Mutating a helical minibinder against a dinitrogenase iron-molybdenum cofactor biosynthesis domain-containing protein

The surface this binder covers has two main parts: a helix displaying methionine, tyrosine, glutamate and arginine side chains, and the target's C-terminal stretch, where hydrophobic and charged residues sit side by side. A loop from earlier in the chain borders the site. The target is a dinitrogenase iron-molybdenum cofactor biosynthesis domain-containing protein, and the binder is a 69-residue minibinder that meets it with two helices.

Target sequence: MKIAAVSEDGVTISQHFGRAPFYVVVTVENDAIIAREKRDKMGHTQFSGETHTEGEDPRGHGFDPAAQSRHARMVEAISDCQVLLARGMGMGAYEYLRSKGIQPIITEIASIDEAVQAYLKGTLLNRVEKLH

Starting binder: NPAAEYAMLAQDFRELARMYSHYRRKLRAMQRSGGGSPREERRVRYIIRFARNQMREAAREMRRLARSQ

Co-folded model of the target and the binder:
């Protein structure tokens, strides 16, 4: 299986799914990490010229047609992953990931390696109440 | 590991149900007081809908896993 984490530094999980510049993708077989790679991600700041009207949607972040297109571009790079780790995410991005069969997990664990180990042990909590 | 996936979905469902109940109560309180701002009410209504939709998705996936055992 493949587990993605949004990251700004390659070692910790980002607090900002939309702004994070890349993914760290970990391949797991038999509960062991067998590969690790970095994948470029379209970040929220790369859409800032396109996103000036986004805040006008009365439902909040991530619900306009442009936001859905941005989610699709962001998520394309991890279409082969089963899980996405983040420390912060909007509800729109969460819904989008679930609709694509990717389980988002909102964690308080900062270390990618620690969060992956907790996931494999079945002790990683999904803090859905922390969605913004 | 289907059993671990099922357990995680069940926990997600319970947490989403707590969100749903909390924001349903908040909406009723806002309506009794003559309403908060229209923007706040729209946000609360969205959170309620989000929680319900995600509960439905979690339940559907749990049923799928149960059938594939």
């Amino acid at each position: 299986m493949k587990i993605a984490a949004v990251s700004e530094d390659g070692v910790t999980i980002s607090q900002h799914f939309g702004r994070a510049p890349f993914y760290v993708v970990v391949t797991v077989e038999n509960d062991a990490i067998i590969a690790r790679e970095k994948r470029d991600k379209m970040g929220h700041t790369q859409f800032s010229g396109e996103t000036h009207t986004e805040g006008e949607d009365p439902r909040g972040h991530g619900f306009d047609p442009a936001a859905q297109s941005r989610h699709a571009r962001m998520v394309e790079a991890i279409s082969d992953c089963q899980v996405l780790l983040a420390r912060g995410m909007g509800m729109g991005a969460y819904e989008y990931l679930r609709s694509k069969g990717i389980q988002p997990i909102i964690t308080e664990i900062a270390s990618i390696d620690e969060a992956v180990q907790a996931y494999l042990k079945g002790t990683l909590l999904n803090r859905v109440e922390k969605l913004h | 590991n289907p059993a671990a996936e099922y357990a995680m979905l069940a926990q997600d469902f319970r947490e989403l149900a707590r969100m749903y109940s909390h924001y349903r109560r908040k909406l009723r309180a806002m309506q009794r007081s003559g309403g908060g701002s229209p923007r706040e009410e729209r946000r609360v209504r969205y959170i309620i809908r989000f929680a319900r939709n995600q509960m439905r998705e979690a339940a559907r996936e749990m049923r799928r896993l149960a059938r594939s055992q």

All structures and outcomes here come from computation, and none reflects a measured affinity. Each design is made from the best one so far, which I call the reference, and is compared with it. Residues belong to the binder unless I mark them as the target's.

Relative to the starting reference, R39K makes the predicted interaction neither stronger nor weaker. R39, on helix 2, only grazes target G55, and the lysine finds no lasting partner. Keeping the charge at such a peripheral spot probably changes little, and the mutation is not carried forward.

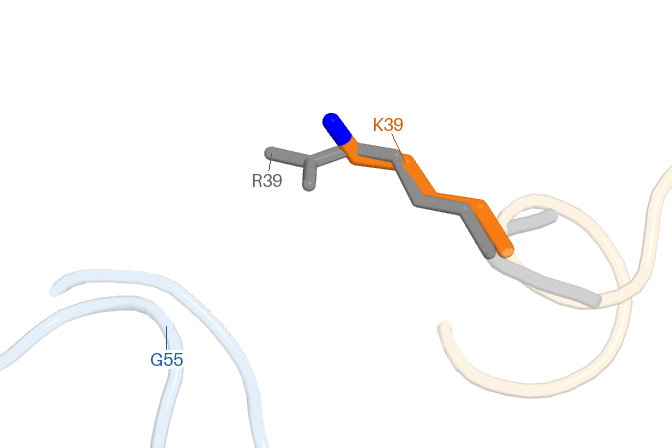
R39K near target G55, with the old side chain in gray, the new one in orange and the target in blue. Only one of the repeated predictions is pictured each time, with dashes for its possible hydrogen bonds; the description keeps to bonds found in a majority of the models.

The D12T+F50L design shows greatly reduced predicted binding. In the reference, D12 on helix 1 hydrogen bonds to target N126, while F50 on helix 2 nestles among target M91, Y94, E95 and L131. The mutant cannot be placed reliably, so its contacts are unknown. Leucine may fill that space less well than a phenyl ring, but the change at D12 could matter too.

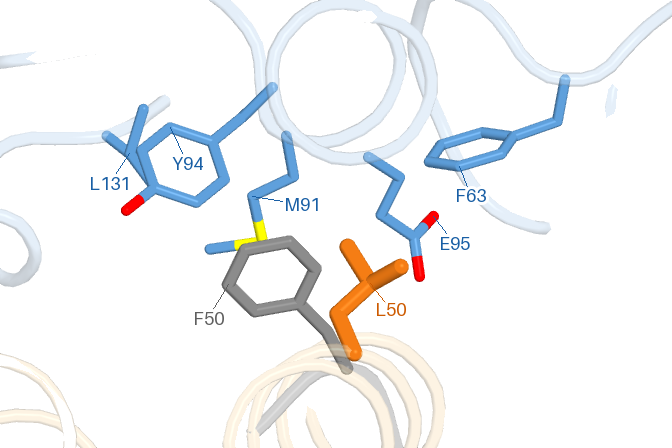
F50L overlaid on the reference pose, with target F63, M91, Y94, E95 and L131.

When it comes to Q54R+A58F, both on helix 2, modelled binding gets much worse. Q54 originally rests against target Y94 and A58 just reaches target R98, whereas the mutant has no dependable binding mode. A new positive charge and a bulky ring near that arginine could each be unwelcome, and this pair cannot separate them.

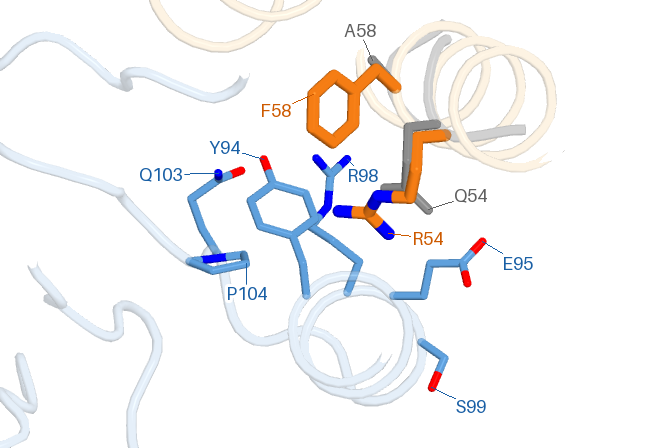
Q54R+A58F overlaid on the reference pose, with target residues including Y94, E95 and R98.

Applied to this binder, E15R is predicted to be beneficial. E15, on helix 1, lies against target V128 but puts its negative charge close to target E129. Arginine forms a salt bridge with that glutamate and a hydrogen bond to the backbone of target N126. Turning repulsion into attraction apparently outweighs having the positive target R127 nearby. Elsewhere, M8 picks up target G122 and L124, and Q54 gains a hydrogen bond to target R98. This design becomes the reference.

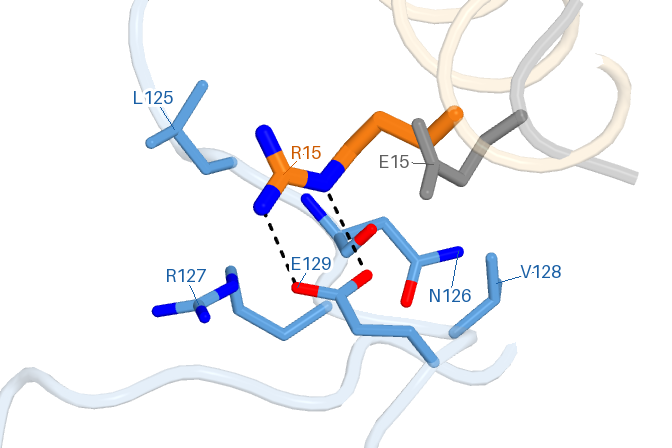
E15R beside target L125, N126, R127, V128 and E129.

The L16F+I47D design is expected to bind far less tightly than the new reference. Both mutations alter hydrophobic contacts, L16 on helix 1 with target V128 and I47 on helix 2 with target M91, and no trustworthy complex emerges. Phenylalanine may crowd the valine, while aspartate would have to shed water beside a methionine that offers its charge nothing in return.

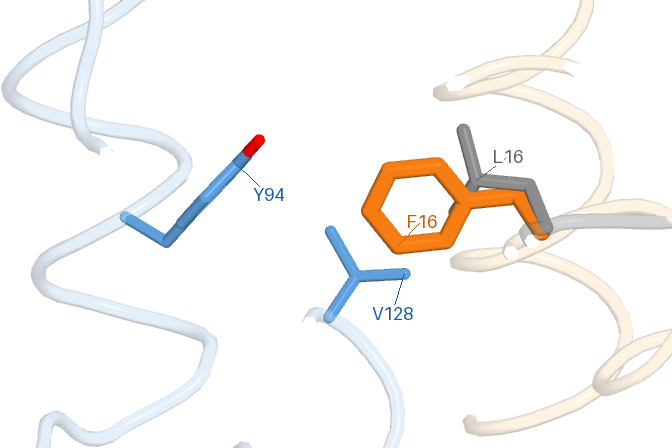
L16F overlaid on the reference pose, with target Y94 and V128.

Compared with the reference, R39Q+F50V makes the computed interaction much weaker. In this reference R39 lies along target E56 and P58, forming a salt bridge with the glutamate, and F50 keeps its place between the target's helix and tail. The mutant's position is uncertain. Glutamine lacks the charge for that bridge and valine lacks the ring's reach, so either could be responsible.

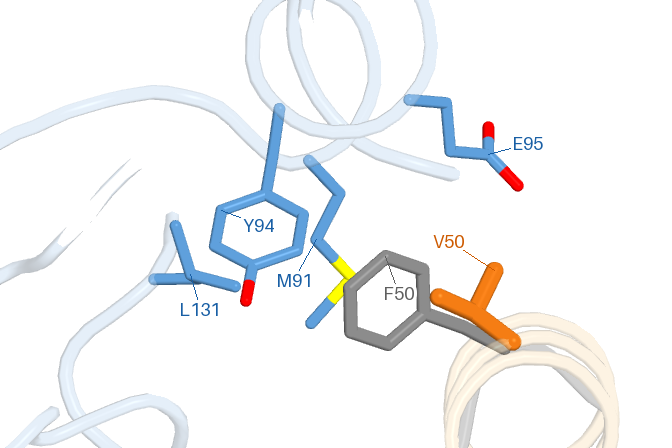
F50V overlaid on the reference pose, with target M91, Y94, E95 and L131.

The N1Q+Q54A design shows reduced binding in the prediction. At the binder's N-terminus, a glancing contact with target L120 gives way to a hydrogen bond with target D31. Alanine at 54, meanwhile, loses both the packing against target Y94 and the hydrogen bond to target R98. My reading is that a bond from a probably mobile chain end does not repay that loss.

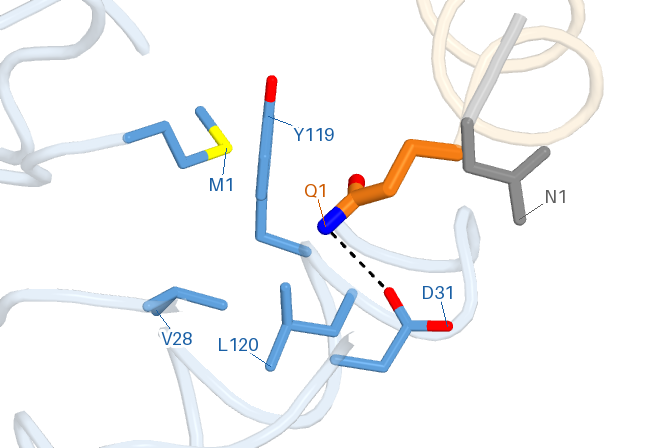
N1Q with target M1, V28, D31, Y119 and L120.

With M19Y+R43V, predicted binding gets far worse. M19 on helix 1 sits at the fringe of target M91, V128 and E129, and R43 on helix 2 hydrogen bonds to the backbone of target R59. There is no reliable mutant structure to inspect. Valine cannot make that side-chain bond and is a poorer helix former, and a rigid tyrosine may not fit where methionine does.

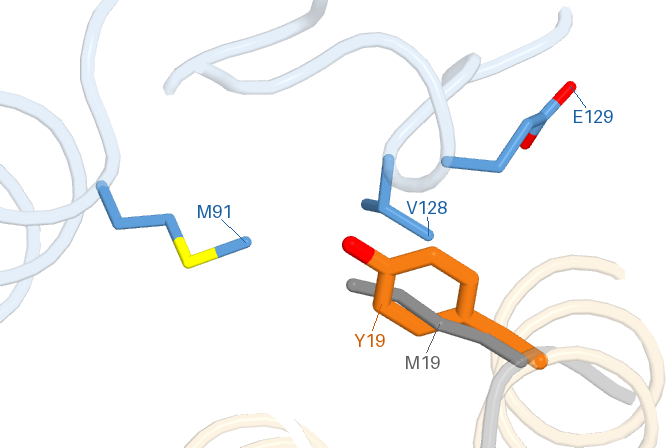
M19Y overlaid on the reference pose, with target M91, V128 and E129.

On this binder, R49Y+F50V is predicted to be strongly detrimental. Position 49, on helix 2, trades a faint contact with target R59 for one with target E95. V50 touches target Y94 and V128, giving up the ring's contacts with target M91, E95 and L131. The whole binder shifts: Y23 and R43 reach target E129 and Y46 meets target Y94, while M8 leaves target Y119 and L124 and D12 leaves target N126. The designs replacing F50 all fare badly, which suggests the ring anchors the pose, although each carries a second mutation.

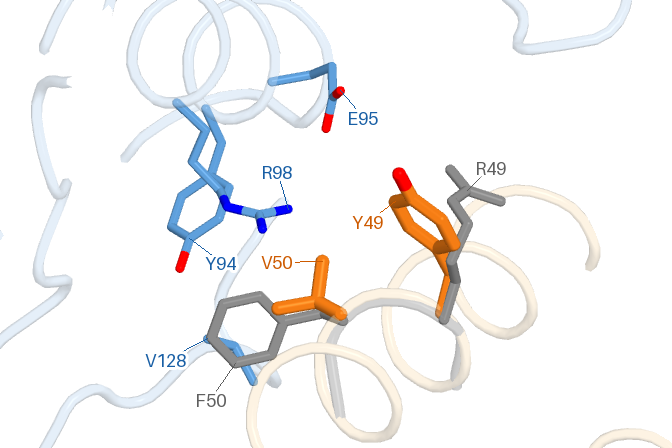
R49Y+F50V with the old binder overlaid on the new pose, beside target Y94, E95, R98 and V128.

The D12E+I47L design is modelled as binding much less tightly than the reference. D12 sits against target N126 and I47 against target M91, and the mutant settles into no convincing arrangement. Both swaps preserve the side chain's chemistry, and the contacts do not explain so large a drop.

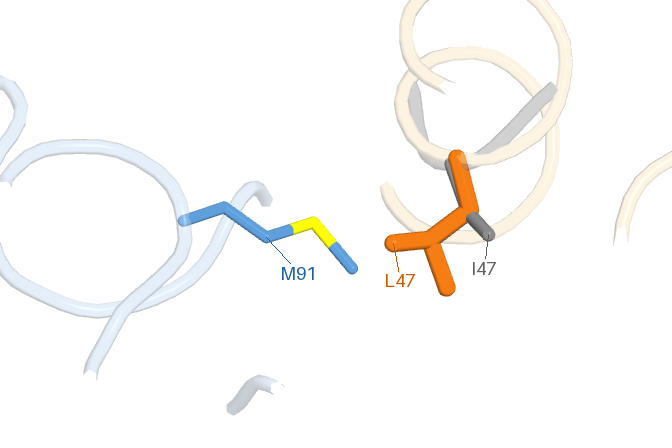
I47L overlaid on the reference pose, with target M91.

Relative to the reference, R42K+I47F makes the predicted interaction far weaker. R42, on helix 2, leans on target P58 and I47 on target M91, but where their replacements sit is uncertain. A phenyl ring may be too wide for the space beside the methionine, or lysine may cover the proline less well than arginine does.

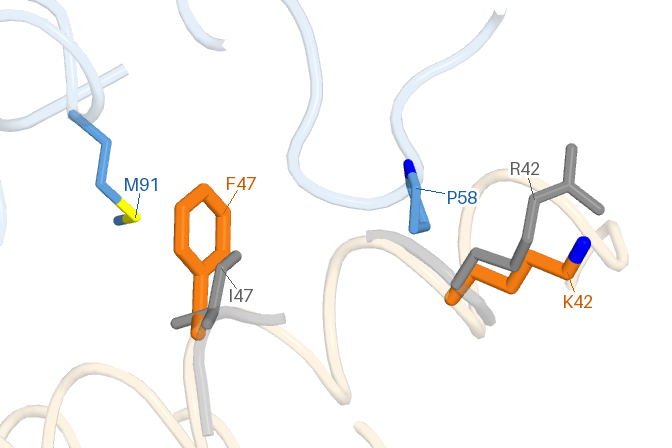
R42K+I47F with target P58 and M91.

The Y46H+Q54F design shows improved predicted binding. On helix 2, histidine keeps the tyrosine's contact with target M91 and its hydrogen bond to target E95, while letting go of target R59 and F63. F54 gives up the hydrogen bond to target R98 but lies across target Y94, E95 and R98. An aromatic ring plausibly suits this patch because the stems of glutamate and arginine offer nonpolar surface next to the tyrosine.

The gain comes even though D12 no longer rests on target N126, nor R39 on target P58. Neither mutation can take the credit alone, and both join E15R in the reference.

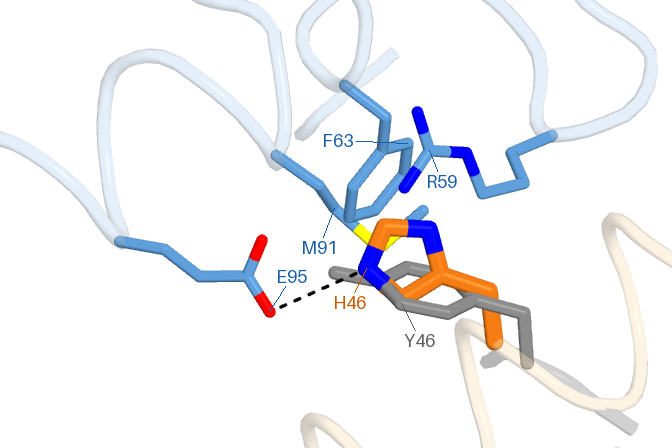
Y46H with target R59, F63, M91 and E95.

As for E57K, computed binding gets much worse. E57 on helix 2 only brushes target R98, yet this single mutation leaves the binder without a well-defined placement. So light a contact hardly accounts for that, but charges act over a distance, and the likely cause is that attraction to the arginine becomes repulsion.

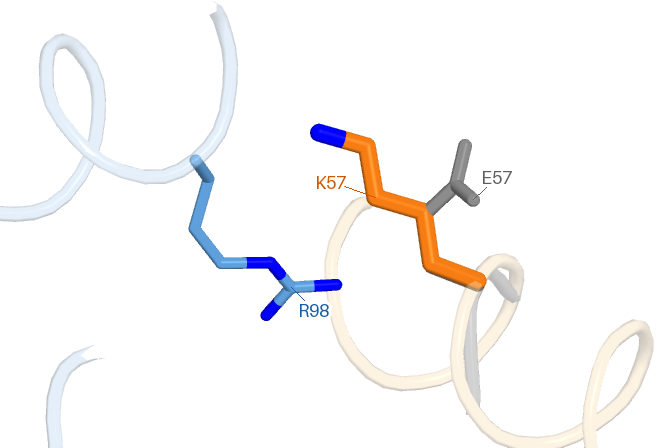
E57K overlaid on the reference pose, with target R98.

Applied to the reference, R15A+L16D is predicted to be very harmful to binding. R15 supplies the salt bridge to target E129 and L16 covers target V128, and no credible complex is found without them. Alanine removes the positive charge while aspartate brings a negative one to a hydrophobic contact, so helix 1 probably loses much of its hold.

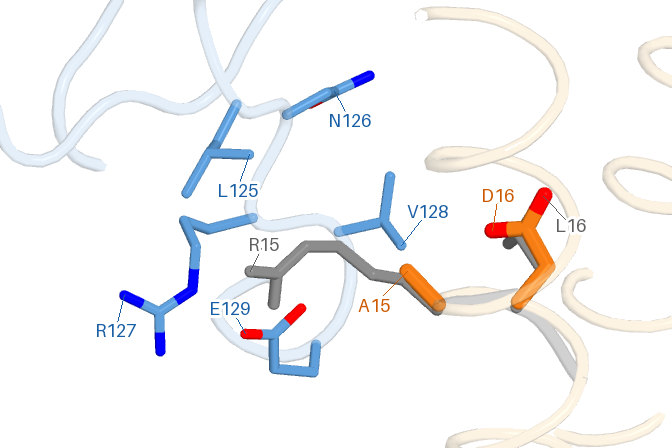
R15A+L16D overlaid on the reference pose, with target L125 through E129.

The R15F+I47A design is expected to bind less tightly than the reference. F15 spreads over target L125, N126, R127 and E129 but cannot form the salt bridge, and A47 still touches target M91 with a smaller side chain. Touching more residues need not mean a better interface: the lost charge pair, the reduced bulk at 47, or both seem to outweigh the new packing.

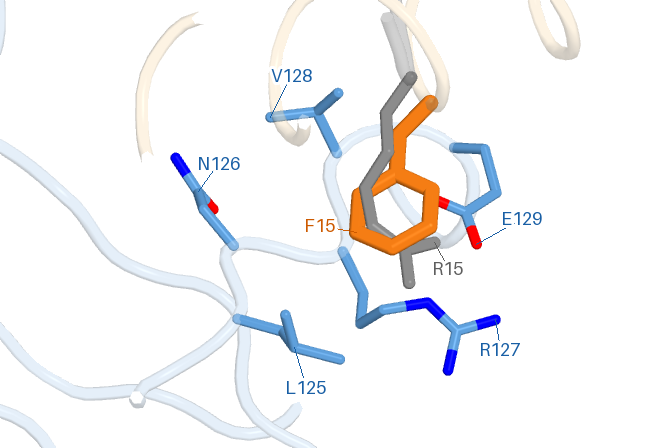
R15F beside target L125, N126, R127, V128 and E129.

Against the reference, I47L+F54E makes the modelled interaction far weaker. I47 contacts target M91 and F54 covers target Y94, E95 and R98, while the mutant cannot be positioned with any certainty. Glutamate removes the ring and may be repelled by target E95. Still, I47L also appears in an earlier design that fares badly, so it may share the blame.

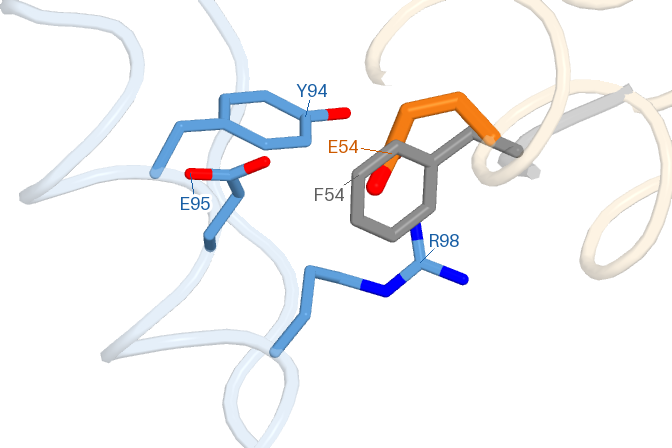
F54E overlaid on the reference pose, with target Y94, E95 and R98.

The H46A design shows sharply reduced predicted binding. H46 lies against target M91 and hydrogen bonds to target E95, and with alanine there the complex is no longer well defined. Because this is a single mutation, the effect belongs to position 46. Tyrosine and histidine both offer a ring and a hydrogen bond donor, and the site appears to need at least one of those features.

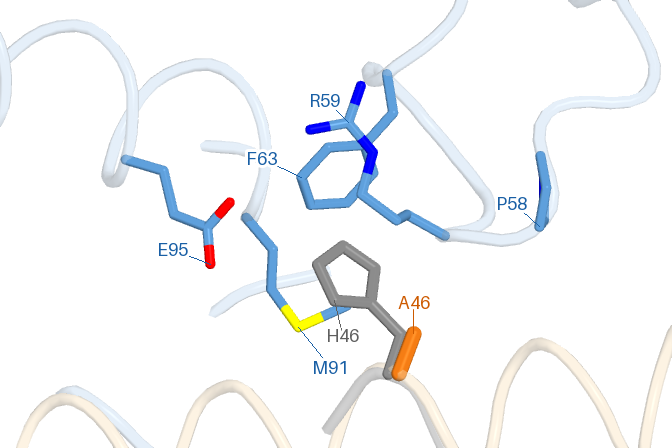
H46A with target P58, R59, F63, M91 and E95.

When it comes to I47K+L65I, predicted binding gets better. K47 keeps the contact with target M91 and adds a hydrogen bond to the backbone of target L131. Lysine can lay its slender hydrocarbon stem along the methionine and still reach a carbonyl with its amine, which aspartate, leucine, phenylalanine and alanine cannot do. Position 65, late in helix 2, has no persistent target contact before or after. That makes I47K the likelier contributor, though it is not tested alone. Both mutations are kept.

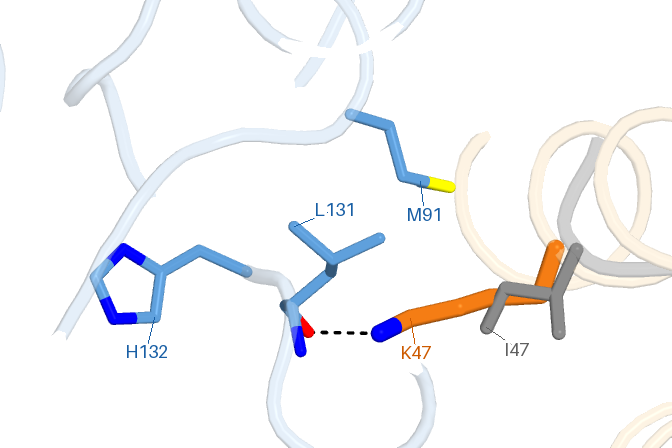
I47K with target M91, L131 and H132.

That design, E15R+Y46H+I47K+Q54F+L65I relative to the start, is the best overall. It is predicted to bind far better than the starting binder, and its interface is modelled with confidence.

Final binder: NPAAEYAMLAQDFRRLARMYSHYRRKLRAMQRSGGGSPREERRVRHKIRFARNFMREAAREMRRIARSQ

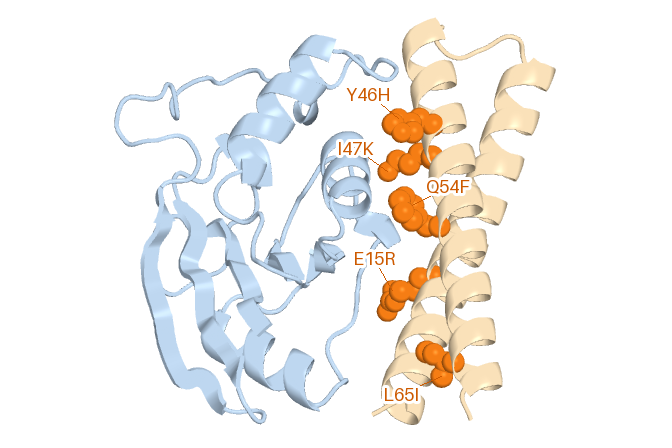
The final complex, with the target in pale blue, the binder in pale orange and the side chains that differ from the start as orange spheres.

For a binder to this surface, the predictions favor a helix 2 that presents rings to the target's helix. That means phenylalanine at 50 among target M91, Y94, E95 and L131, phenylalanine at 54 across target Y94, E95 and R98, and a hydrogen-bonding ring such as histidine at 46 for target M91 and E95. Alongside these, they favor lysine at 47, reaching past target M91 to the backbone of target L131, and glutamate at 57, which forms a salt bridge with target R98 in the final model. On helix 1, they favor arginine at 15 opposite target E129 and leucine at 16 on target V128, with M8 and Q11 adding contacts to target G122 and L125.

The clearest things to avoid, each backed by a single mutation, are glutamate at 15, lysine at 57 and alanine at 46. Paired mutations argue less directly against smaller aliphatic residues at 50, charged residues or alanine at 54, and acidic or bulky aromatic residues at 16 and 47. Overall, the predictions favor keeping target M91, Y94 and V128 covered while giving target R98 and E129 partners of opposite charge.